Target: pantothenate synthetase.

Target sequence: MIICRSIDAMRSQVRAWRREGLRIGFVPTMGFLHDGHLSLVDAAARRADRVVLSIFVNPTQFGPNEDFEAYPRDAARDEALCRARGVQALFYPERAAMYAADHSTWVVEEALTTGLCGRSRPGHFRGVTTVVTKLFNIVQPDVAVFGRKDAQQALVIERMVRDLDIPVEVVVAPICREADGLALSSRNVYLSPDERRRALCLSQGLRAAEARVAAGERRAAVLCADLAAAIQAAGGRVDYVECVSRRTLATLSTLDEPALLAVAAFFGRTRLIDNAYLG

Starting binder: MDDFEELLEFLDNFDFSDYDPDSLLDLMDPFMAFVEENPGDPEKLKEAFEYFRKVMKKMKKYNVSKELQFVFYEDFMEELEDGYGFEAVFRYLR

Predicted complex (target, then binder):
């Protein structure tokens, strides 16, 4: 496994592989890897000859924050996980390498970013679209793999790639789950054993919604109300439950097109997200 | 009392030697209130980062697990972006 700390090193490796006619798969991450991230590496490896994984926290990482001793680091652990899973290159740039002090250029998606998570976090997706575009220009992948757990982010990236004619195939991988159905998330570490048990209502409620749609239910309000009620009965606090178009993220009243049932809820103080594709 | 002084007093009184993982989220409540009360203010952005840095240093000093430090780091940064915007946070961190 080759470790590239600079853009020039990564580009040199990419040029070498492209001269050999090799397909490049890409998994962008923020580090502190778990089985969810490693499952994306597997998906990339099935579709490419060389897999690049990046570790970069878009401005939330204290990149050159060697001055901020507070940033939790386990580069050796993350490198070992990448090597064991068959990553050919790790792109681990410093923040100063990615963004000049006078950086003034942004990539903006204006439609899909306004609902769900984006409604409560204006400007978040501008950071995502900008850094992903930069990473695509640096790595020049043939295929990039994103997790479905962040469904809005995956859809925003797909729209960006379409609208900007970026020559990358975007693959959205299934949600990686624990054996009992709990979606893998770093935030699961906050859950008490009791809260973790209660949080299973998310995956269970989403499965129940899938079954109801398969049985003929088409009313989005009924599906959302039932999921919200199941969460409340489990002692969770609903942030949102929305049934939206997978194409536009517009709220649906009737499931007449491919839909996303998206949920965010608190168990204790821990906010968890999950979703299901309907139809 | 100044809202930043209240934030620092809360941190000084927090017991890092005996915590549950979710009790660390008690450090988030006054921070969220501080950010919500001072949206878009560059001076308050600097103060918010100072509190965040102090929290992370204490978590490291008291051997809070790396998993909790990482998740807590992400949660704080999300709140900063939500309150001050991606661009302002980015410029401060440069």
């Amino acid at each position: 496994m080759i470790i590239c700390r600079s853009i020039d090193a990564m580009r040199s490796q990419v040029r070498a592989w492209r001269r050999e006619g090799l397909r490049i798969g890409f998994v962008p991450t923020m580090g502190f890897l778990h089985d969810g991230h490693l499952s994306l590496v597997d998906a990339a490896a099935r579709r490419a000859d060389r897999v690049v994984l990046s570790i970069f926290v878009n401005p939330t990482q204290f990149g050159p924050n060697e001055d901020f001793e507070a940033y939790p680091r386990d580069a050796a652990r993350d490198e070992a996980l990448c090597r064991a899973r068959g990553v050919q290159a790790l792109f681990y740039p410093e923040r100063a390498a990615m963004y000049a002090a006078d950086h003034s250029t942004w990539v903006v998606e204006e439609a899909l970013t306004t609902g769900l998570c984006g409604r409560s976090r204006p400007g978040h997706f501008r950071g995502v679209t900008t850094v992903v575009t930069k990473l695509f220009n640096i790595v020049q992948p043939d295929v990039a793999v994103f997790g479905r757990k962040d469904a809005q982010q995956a859809l925003v990236i797909e729209r960006m790639v379409r609208d900007l004619d970026i020559p990358v195939e975007v693959v959205v991988a299934p949600i990686c789950r624990e054996a009992d159905g709990l979606a893998l998330s770093s935030r699961n570490v906050y859950l008490s054993p009791d809260e973790r048990r209660r949080a299973l209502c998310l995956s269970q409620g989403l499965r129940a919604a899938e079954a109801r749609v398969a049985a003929g239910e088409r009313r989005a309000a009924v599906l959302c109300a039932d999921l919200a009620a199941a969460i409340q009965a489990a002692g969770g606090r609903v942030d949102y439950v929305e049934c939206v178009s997978r194409r536009t993220l517009a709220t649906l009243s009737t499931l007449d097109e491919p839909a996303l049932l998206a949920v965010a809820a608190f168990f204790g103080r821990t906010r968890l997200i999950d979703n299901a594709y309907l139809g | 009392m100044d809202d930043f002084e209240e934030l620092l007093e809360f941190l000084d009184n927090f017991d890092f030697s005996d915590y549950d993982p979710d009790s660390l989220l008690d450090l988030m409540d006054p921070f969220m209130a501080f950010v919500e009360e001072n949206p878009g203010d560059p001076e308050k952005l600097k103060e918010a980062f100072e509190y965040f840095r102090k929290v992370m240093k204490k978590m490291k000093k008291y051997n809070v697990s790396k998993e909790l430090q990482f998740v807590f780091y992400e949660d704080f940064m999300e709140e900063l972006e939500d309150g001050y915007g991606f661009e302002a946070v980015f410029r401060y961190l440069r």

All structures and changes in binding described here come from a computational model of the interface, not from measurement.

## Candidate 1: V89I and R91N

Binder V89 and R91, in helix 5, have no stable contact with the target. If both substitutions were made, binding would probably improve, so they enter the baseline, the best design so far.

Neither new residue makes steady contact either. Elsewhere, binder E81 and R94 gain hydrogen bonds to target H124 and the H103 backbone, while binder F72 loses its backbone bond to target Y190. Any benefit appears indirect.

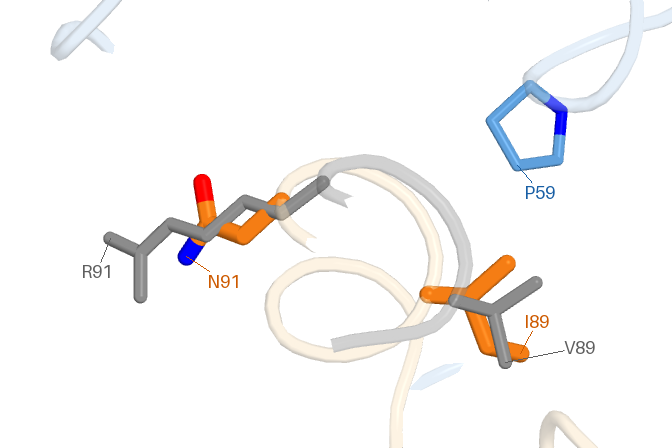
V89I and R91N near target P59, with old side chains in gray, new ones in orange and target residues in blue. In every panel, a dashed line is a polar contact in that particular model; the text counts only contacts that most of the models share.

## Candidate 2: E78D and F90N

Binder E78 forms salt bridges with target R121 and R187, and F90 rests against target P59, Y99, H103 and W106. The pair is predicted to weaken binding and is dropped.

The shorter D78 hardly reaches the arginines. N90 hydrogen-bonds to target R95 and keeps Y99, but leaves the rest of that largely aromatic patch. Either loss could be responsible.

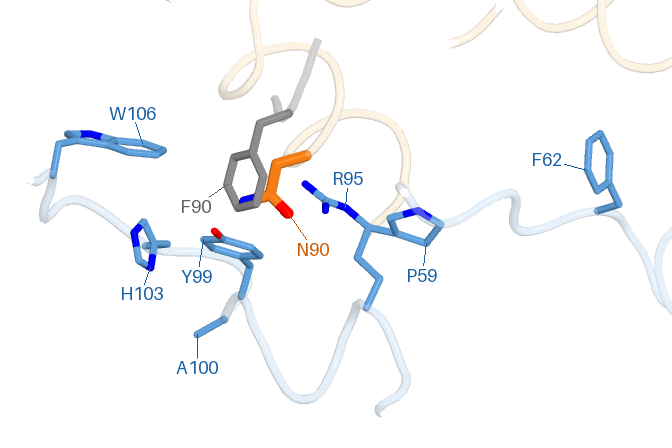
F90N with target P59, R95, Y99, H103 and W106.

## Candidate 3: F72V

Binder F72, in helix 4, only grazes target Y190. Where F72V is made, predicted affinity climbs, and the substitution is kept.

V72 settles against Y190, and binder K66 gains a hydrogen bond to the target R73 backbone, although binder P21 loses Y190. The compact side chain probably fits beside the tyrosine more easily.

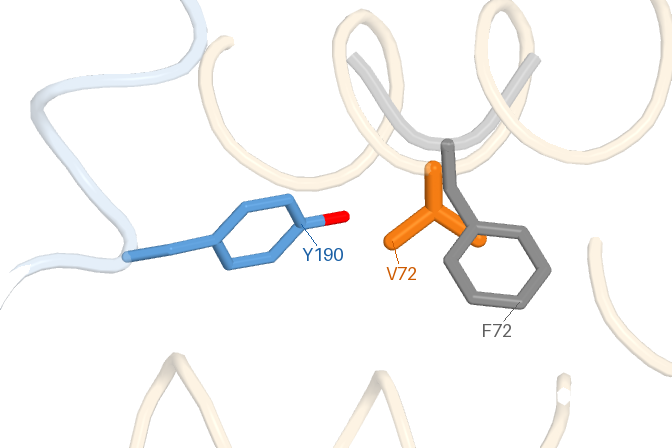
F72V beside target Y190.

## Candidate 4: V71A

Binder V71 lies against target S186, R187, V189 and Y190. If V71A were made, binding would probably be about the same, so the baseline keeps valine.

A71 touches only Y190, but adds a backbone hydrogen bond to it. That bond may offset the lost packing, or the valine may contribute less than its contacts suggest.

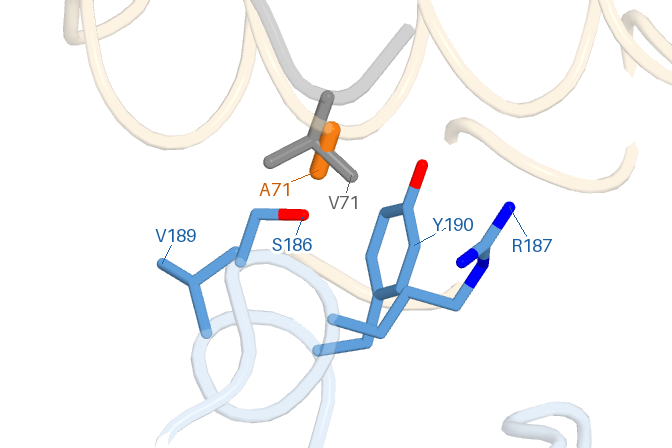
V71A with target S186, R187, V189 and Y190.

## Candidate 5: F49L

Binder F49, in helix 3, brushes target F68. F49L leaves predicted binding essentially unchanged and is not adopted.

L49 has no lasting target contact, suggesting that the ring adds little in this baseline.

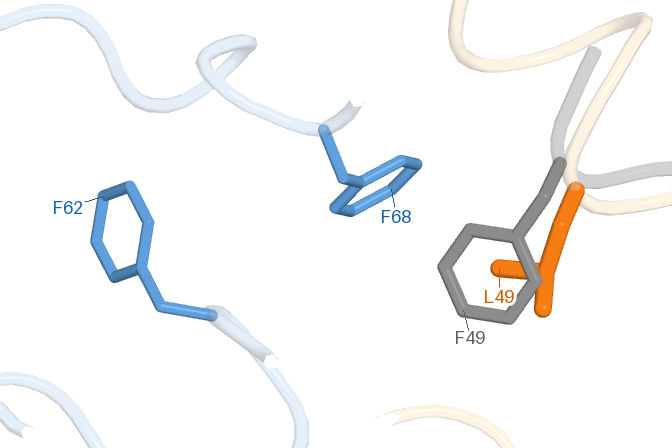
F49L near target F62 and F68.

## Candidate 6: M77T and R94W

Binder M77 leans on target T60. Binder R94, at the C-terminus, touches target A101 and hydrogen-bonds to the backbone of A101 and H103. Where both substitutions are made, predicted affinity falls sharply, and the baseline stands.

T77 loses contact, while W94 lies against target P59, R95 and Y99 without the arginine's hydrogen bonds. The new packing may be a poor exchange for those bonds, though threonine, which is unfavorable in helices, could share the blame.

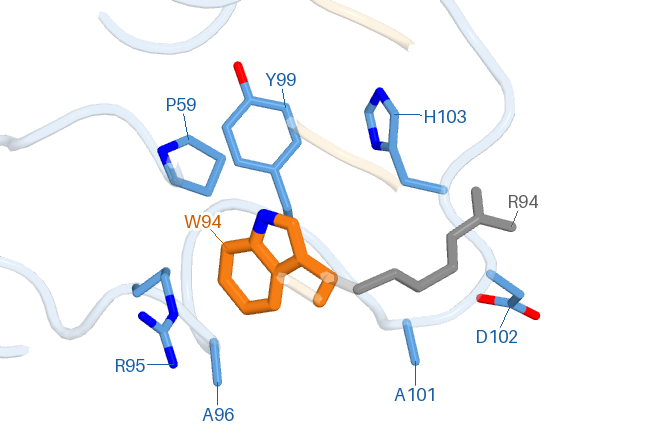
R94W with target P59, R95, Y99, A101 and H103.

## Candidate 7: M77N and E87D

Binder M77 contacts target T60, and E87 sits at the edge of reach of target R126. If these substitutions were made, binding would probably improve. Both are carried forward.

N77 moves against target Q61, and D87 forms a salt bridge with R126. In helix 3, binder R53 gains target F62 and A70, and K57 pairs with target D67. Better charge pairing is a plausible cause, but neither substitution is tested alone.

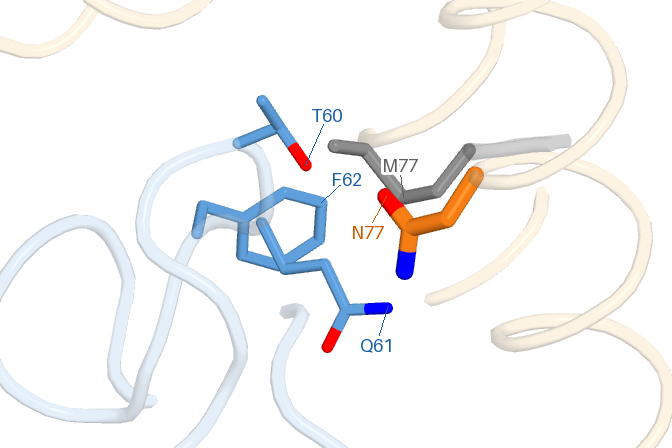
M77N with target T60, Q61 and F62.

## Candidate 8: E74R and I89T

Binder E74 hydrogen-bonds to target S186, and I89 now touches target T60. The pair is predicted to weaken binding greatly and is set aside.

Both contacts survive, so they do not explain the result. Binder K57 does lose target D67 and E69. A positive charge near target R187 may be unwelcome, or position 89 may need a nonpolar side chain.

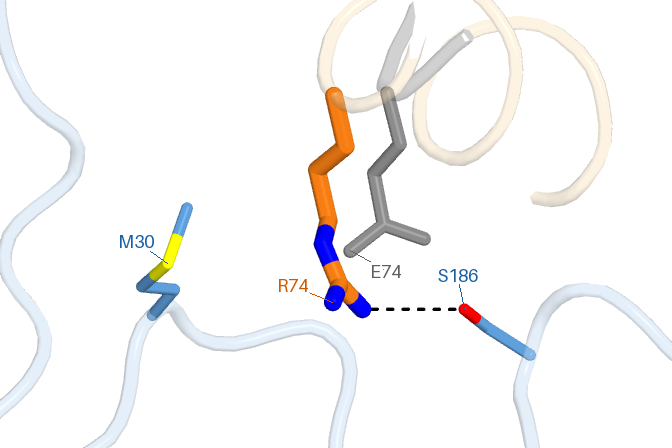
E74R with target M30 and S186.

## Candidate 9: D82S and F86Y

Binder D82 forms a salt bridge with target R119, and F86 covers target P59, T60, W106, G123 and G127. Where both substitutions are made, modelled affinity rises, and they join the baseline.

S82 stays against R119 and hydrogen-bonds to the target S120 backbone, while binder E79 takes over the salt bridge. Y86 keeps the ring's contacts except P59 and gains a backbone-to-backbone hydrogen bond with target P122. Together they seem to fit this target loop more closely without sacrificing the charge pair.

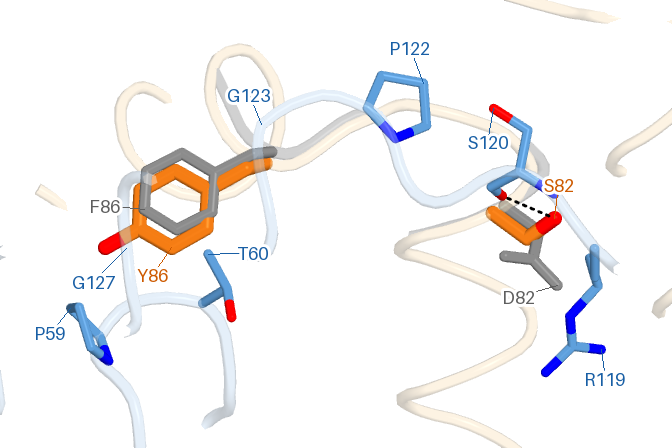
F86Y and D82S with target T60, R119, S120, P122, G123 and G127.

## Candidate 10: E79N and L93M

Binder E79 pairs with target R119. Binder L93 nestles against target T60 and Q61, with a backbone hydrogen bond to R95. If both substitutions were made, binding would probably be severely compromised, so neither is kept.

Neither new residue holds a contact, and the binder shifts on the target, with its F52 and R53 leaving target F62. Losing either the salt bridge or the branched leucine could loosen the arrangement.

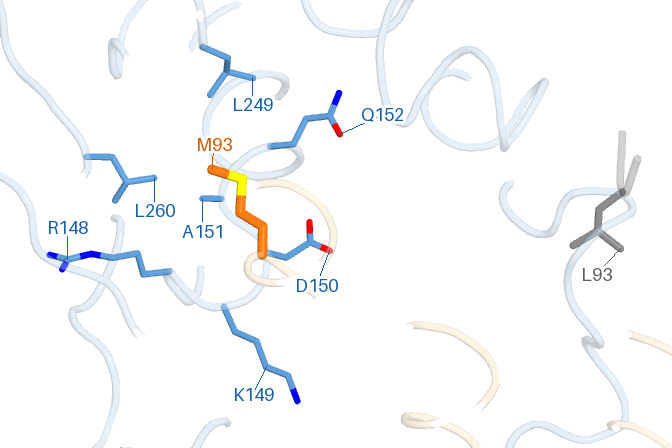
L93M, with the baseline binder overlaid on the candidate's pose, and target R148, K149, D150, A151 and Q152.

## Candidate 11: Y73W

Binder Y73 sits among target F62, Y71 and P72 and hydrogen-bonds to the F62 backbone. Y73W weakens predicted binding, and tyrosine stays.

W73 keeps Y71 and P72 and reaches target V57 and Q61, but loses F62 and the hydrogen bond. Binder R53 and K57 also lose target A70 and E69. The site probably favors tyrosine's hydroxyl and narrower ring over extra bulk.

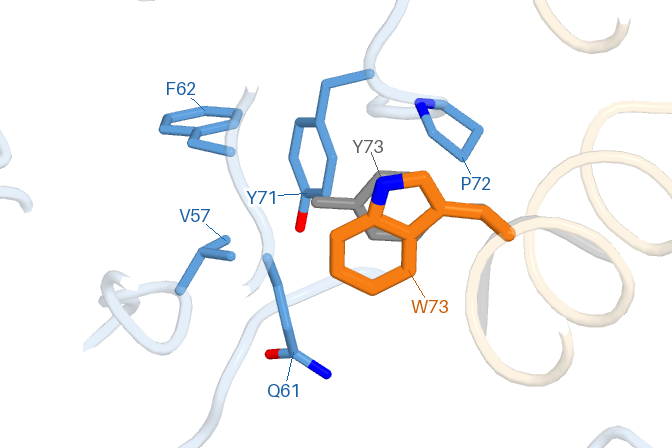
Y73W with target V57, Q61, F62, Y71 and P72.

## Candidate 12: E78R and F90Y

Binder E78 pairs with target R187, and F90 occupies the patch formed by target P59, Y99, H103 and W106. Where these substitutions are made, predicted affinity drops steeply, and both are discarded.

R78 puts positive charge near target R187 and R271, likely replacing attraction with repulsion. Y90 retains only W106, perhaps because its hydroxyl does not fit. As in candidate 2, both positions change together, so their costs cannot be separated.

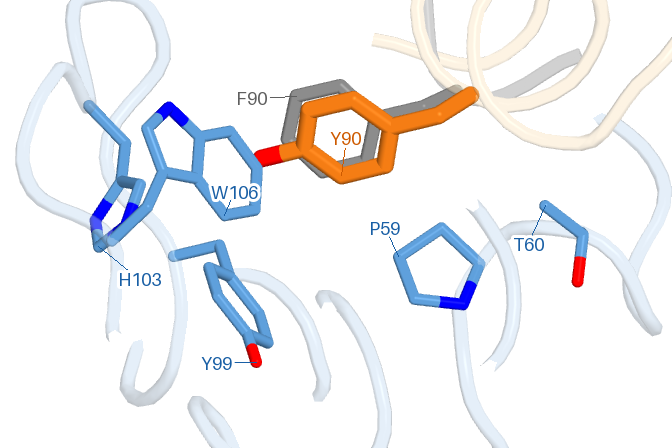
F90Y with target P59, T60, Y99, H103 and W106.

## Candidate 13: L68Y and Y73W

Binder L68 lies across target V189 and Y190, while Y73 contacts target F62, Y71 and P72. If both substitutions were made, binding would probably be much weaker. The baseline is retained.

Y68 keeps only V189, and W73 again gives up the hydrogen bond to F62. The decline exceeds that of Y73W alone, suggesting that tyrosine at 68 adds a cost, perhaps by fitting poorly beside Y190.

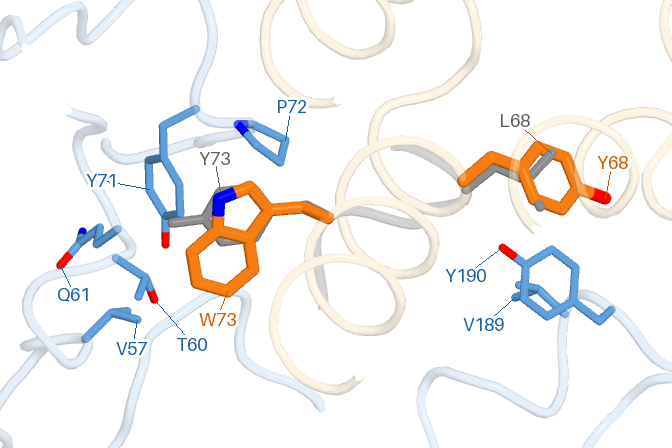
Y73W and L68Y with target V57, Q61, Y71, P72, V189 and Y190.

## Candidate 14: K60R and L93M

Binder K60 makes glancing contact with target F68 and E69, and L93 engages target T60, Q61 and R95. The pair is predicted to weaken binding substantially and is not taken up.

The binder adopts a different pose, with R60 skimming target A70 and M93 out of contact. L93M is shared with candidate 10, which also moves, making it the likelier cause, although it is never tested alone.

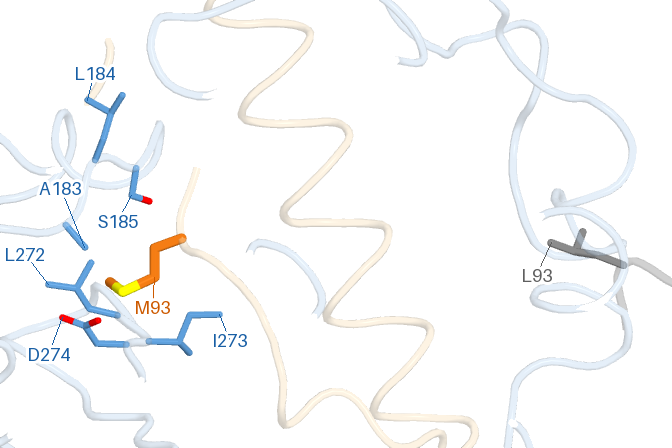
L93M, with the baseline binder overlaid on the candidate's pose, and target A183, L184, S185, L272, I273 and D274.

## Candidate 15: S65P and Y73W

Binder S65, in the loop before helix 4, has no steady target contact, while Y73 hydrogen-bonds to the target F62 backbone. Where both substitutions are made, predicted affinity slips, and the baseline holds.

P65 also stays clear of the target, and W73 repeats its earlier contacts without the hydrogen bond. The decline resembles that of Y73W alone, so tryptophan probably accounts for it.

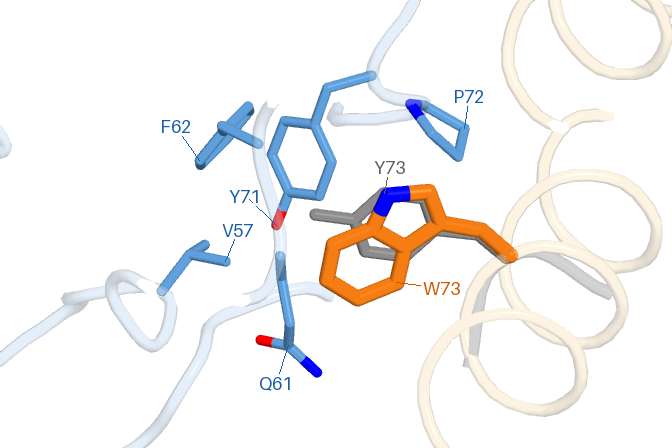
Y73W, made alongside S65P, with target V57, Q61, F62, Y71 and P72.

## What this target wants

The best design is candidate 9, carrying F72V, M77N, D82S, F86Y, E87D, V89I and R91N. Its interface is confidently modelled, and its predicted binding is far better than that of the starting binder.

Final binder: MDDFEELLEFLDNFDFSDYDPDSLLDLMDPFMAFVEENPGDPEKLKEAFEYFRKVMKKMKKYNVSKELQFVVYEDFNEELESGYGYDAIFNYLR

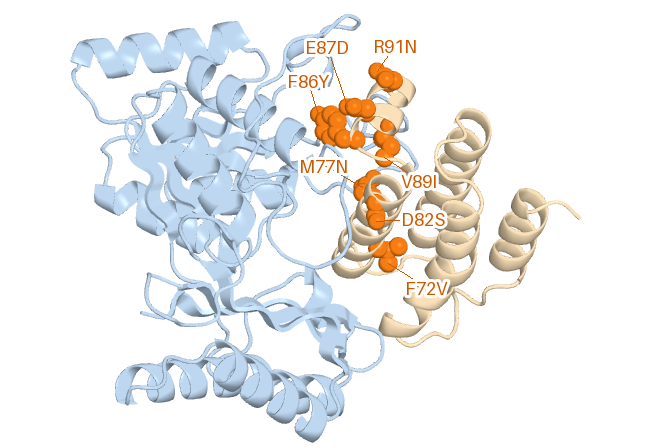
The whole final complex, with the target in pale blue, the binder in pale orange and side chains that differ from the start as orange spheres.

The predictions favor an interface carried mainly by binder helices 4 and 5. The clearest evidence, from single substitutions, supports tyrosine at binder 73, bonded to the target F62 backbone, and compact valine at binder 72, against target Y190. Binder 71 tolerates alanine, and 49 tolerated leucine when tried.

Paired substitutions give less certain support to the other shapes. They favor binder L68 across target V189 and Y190, Y86 against target W106 and G123, F90 in the patch around target Y99 and W106, and L93 against target T60 and Q61. Small polar residues suit binder 77 and 82 in the form of asparagine and serine, and R94 supplies hydrogen bonds to the target backbone.

The target's arginines appear to want acidic partners: binder E78 for R187, E79 for R119 and D87 for R126. Binder D26 and D29 with target R269, D75 with R187 and E81 with R121 follow the same pattern but are untested, as are basic binder R53 and K57 opposite target D67.

The predictions argue most directly against tryptophan at binder 73. With the caution due to paired changes, they also disfavor arginine at 74 or 78, aspartate at 78, tyrosine at 68, threonine at 77 or 89, asparagine or tyrosine at 90, methionine at 93 and tryptophan at 94.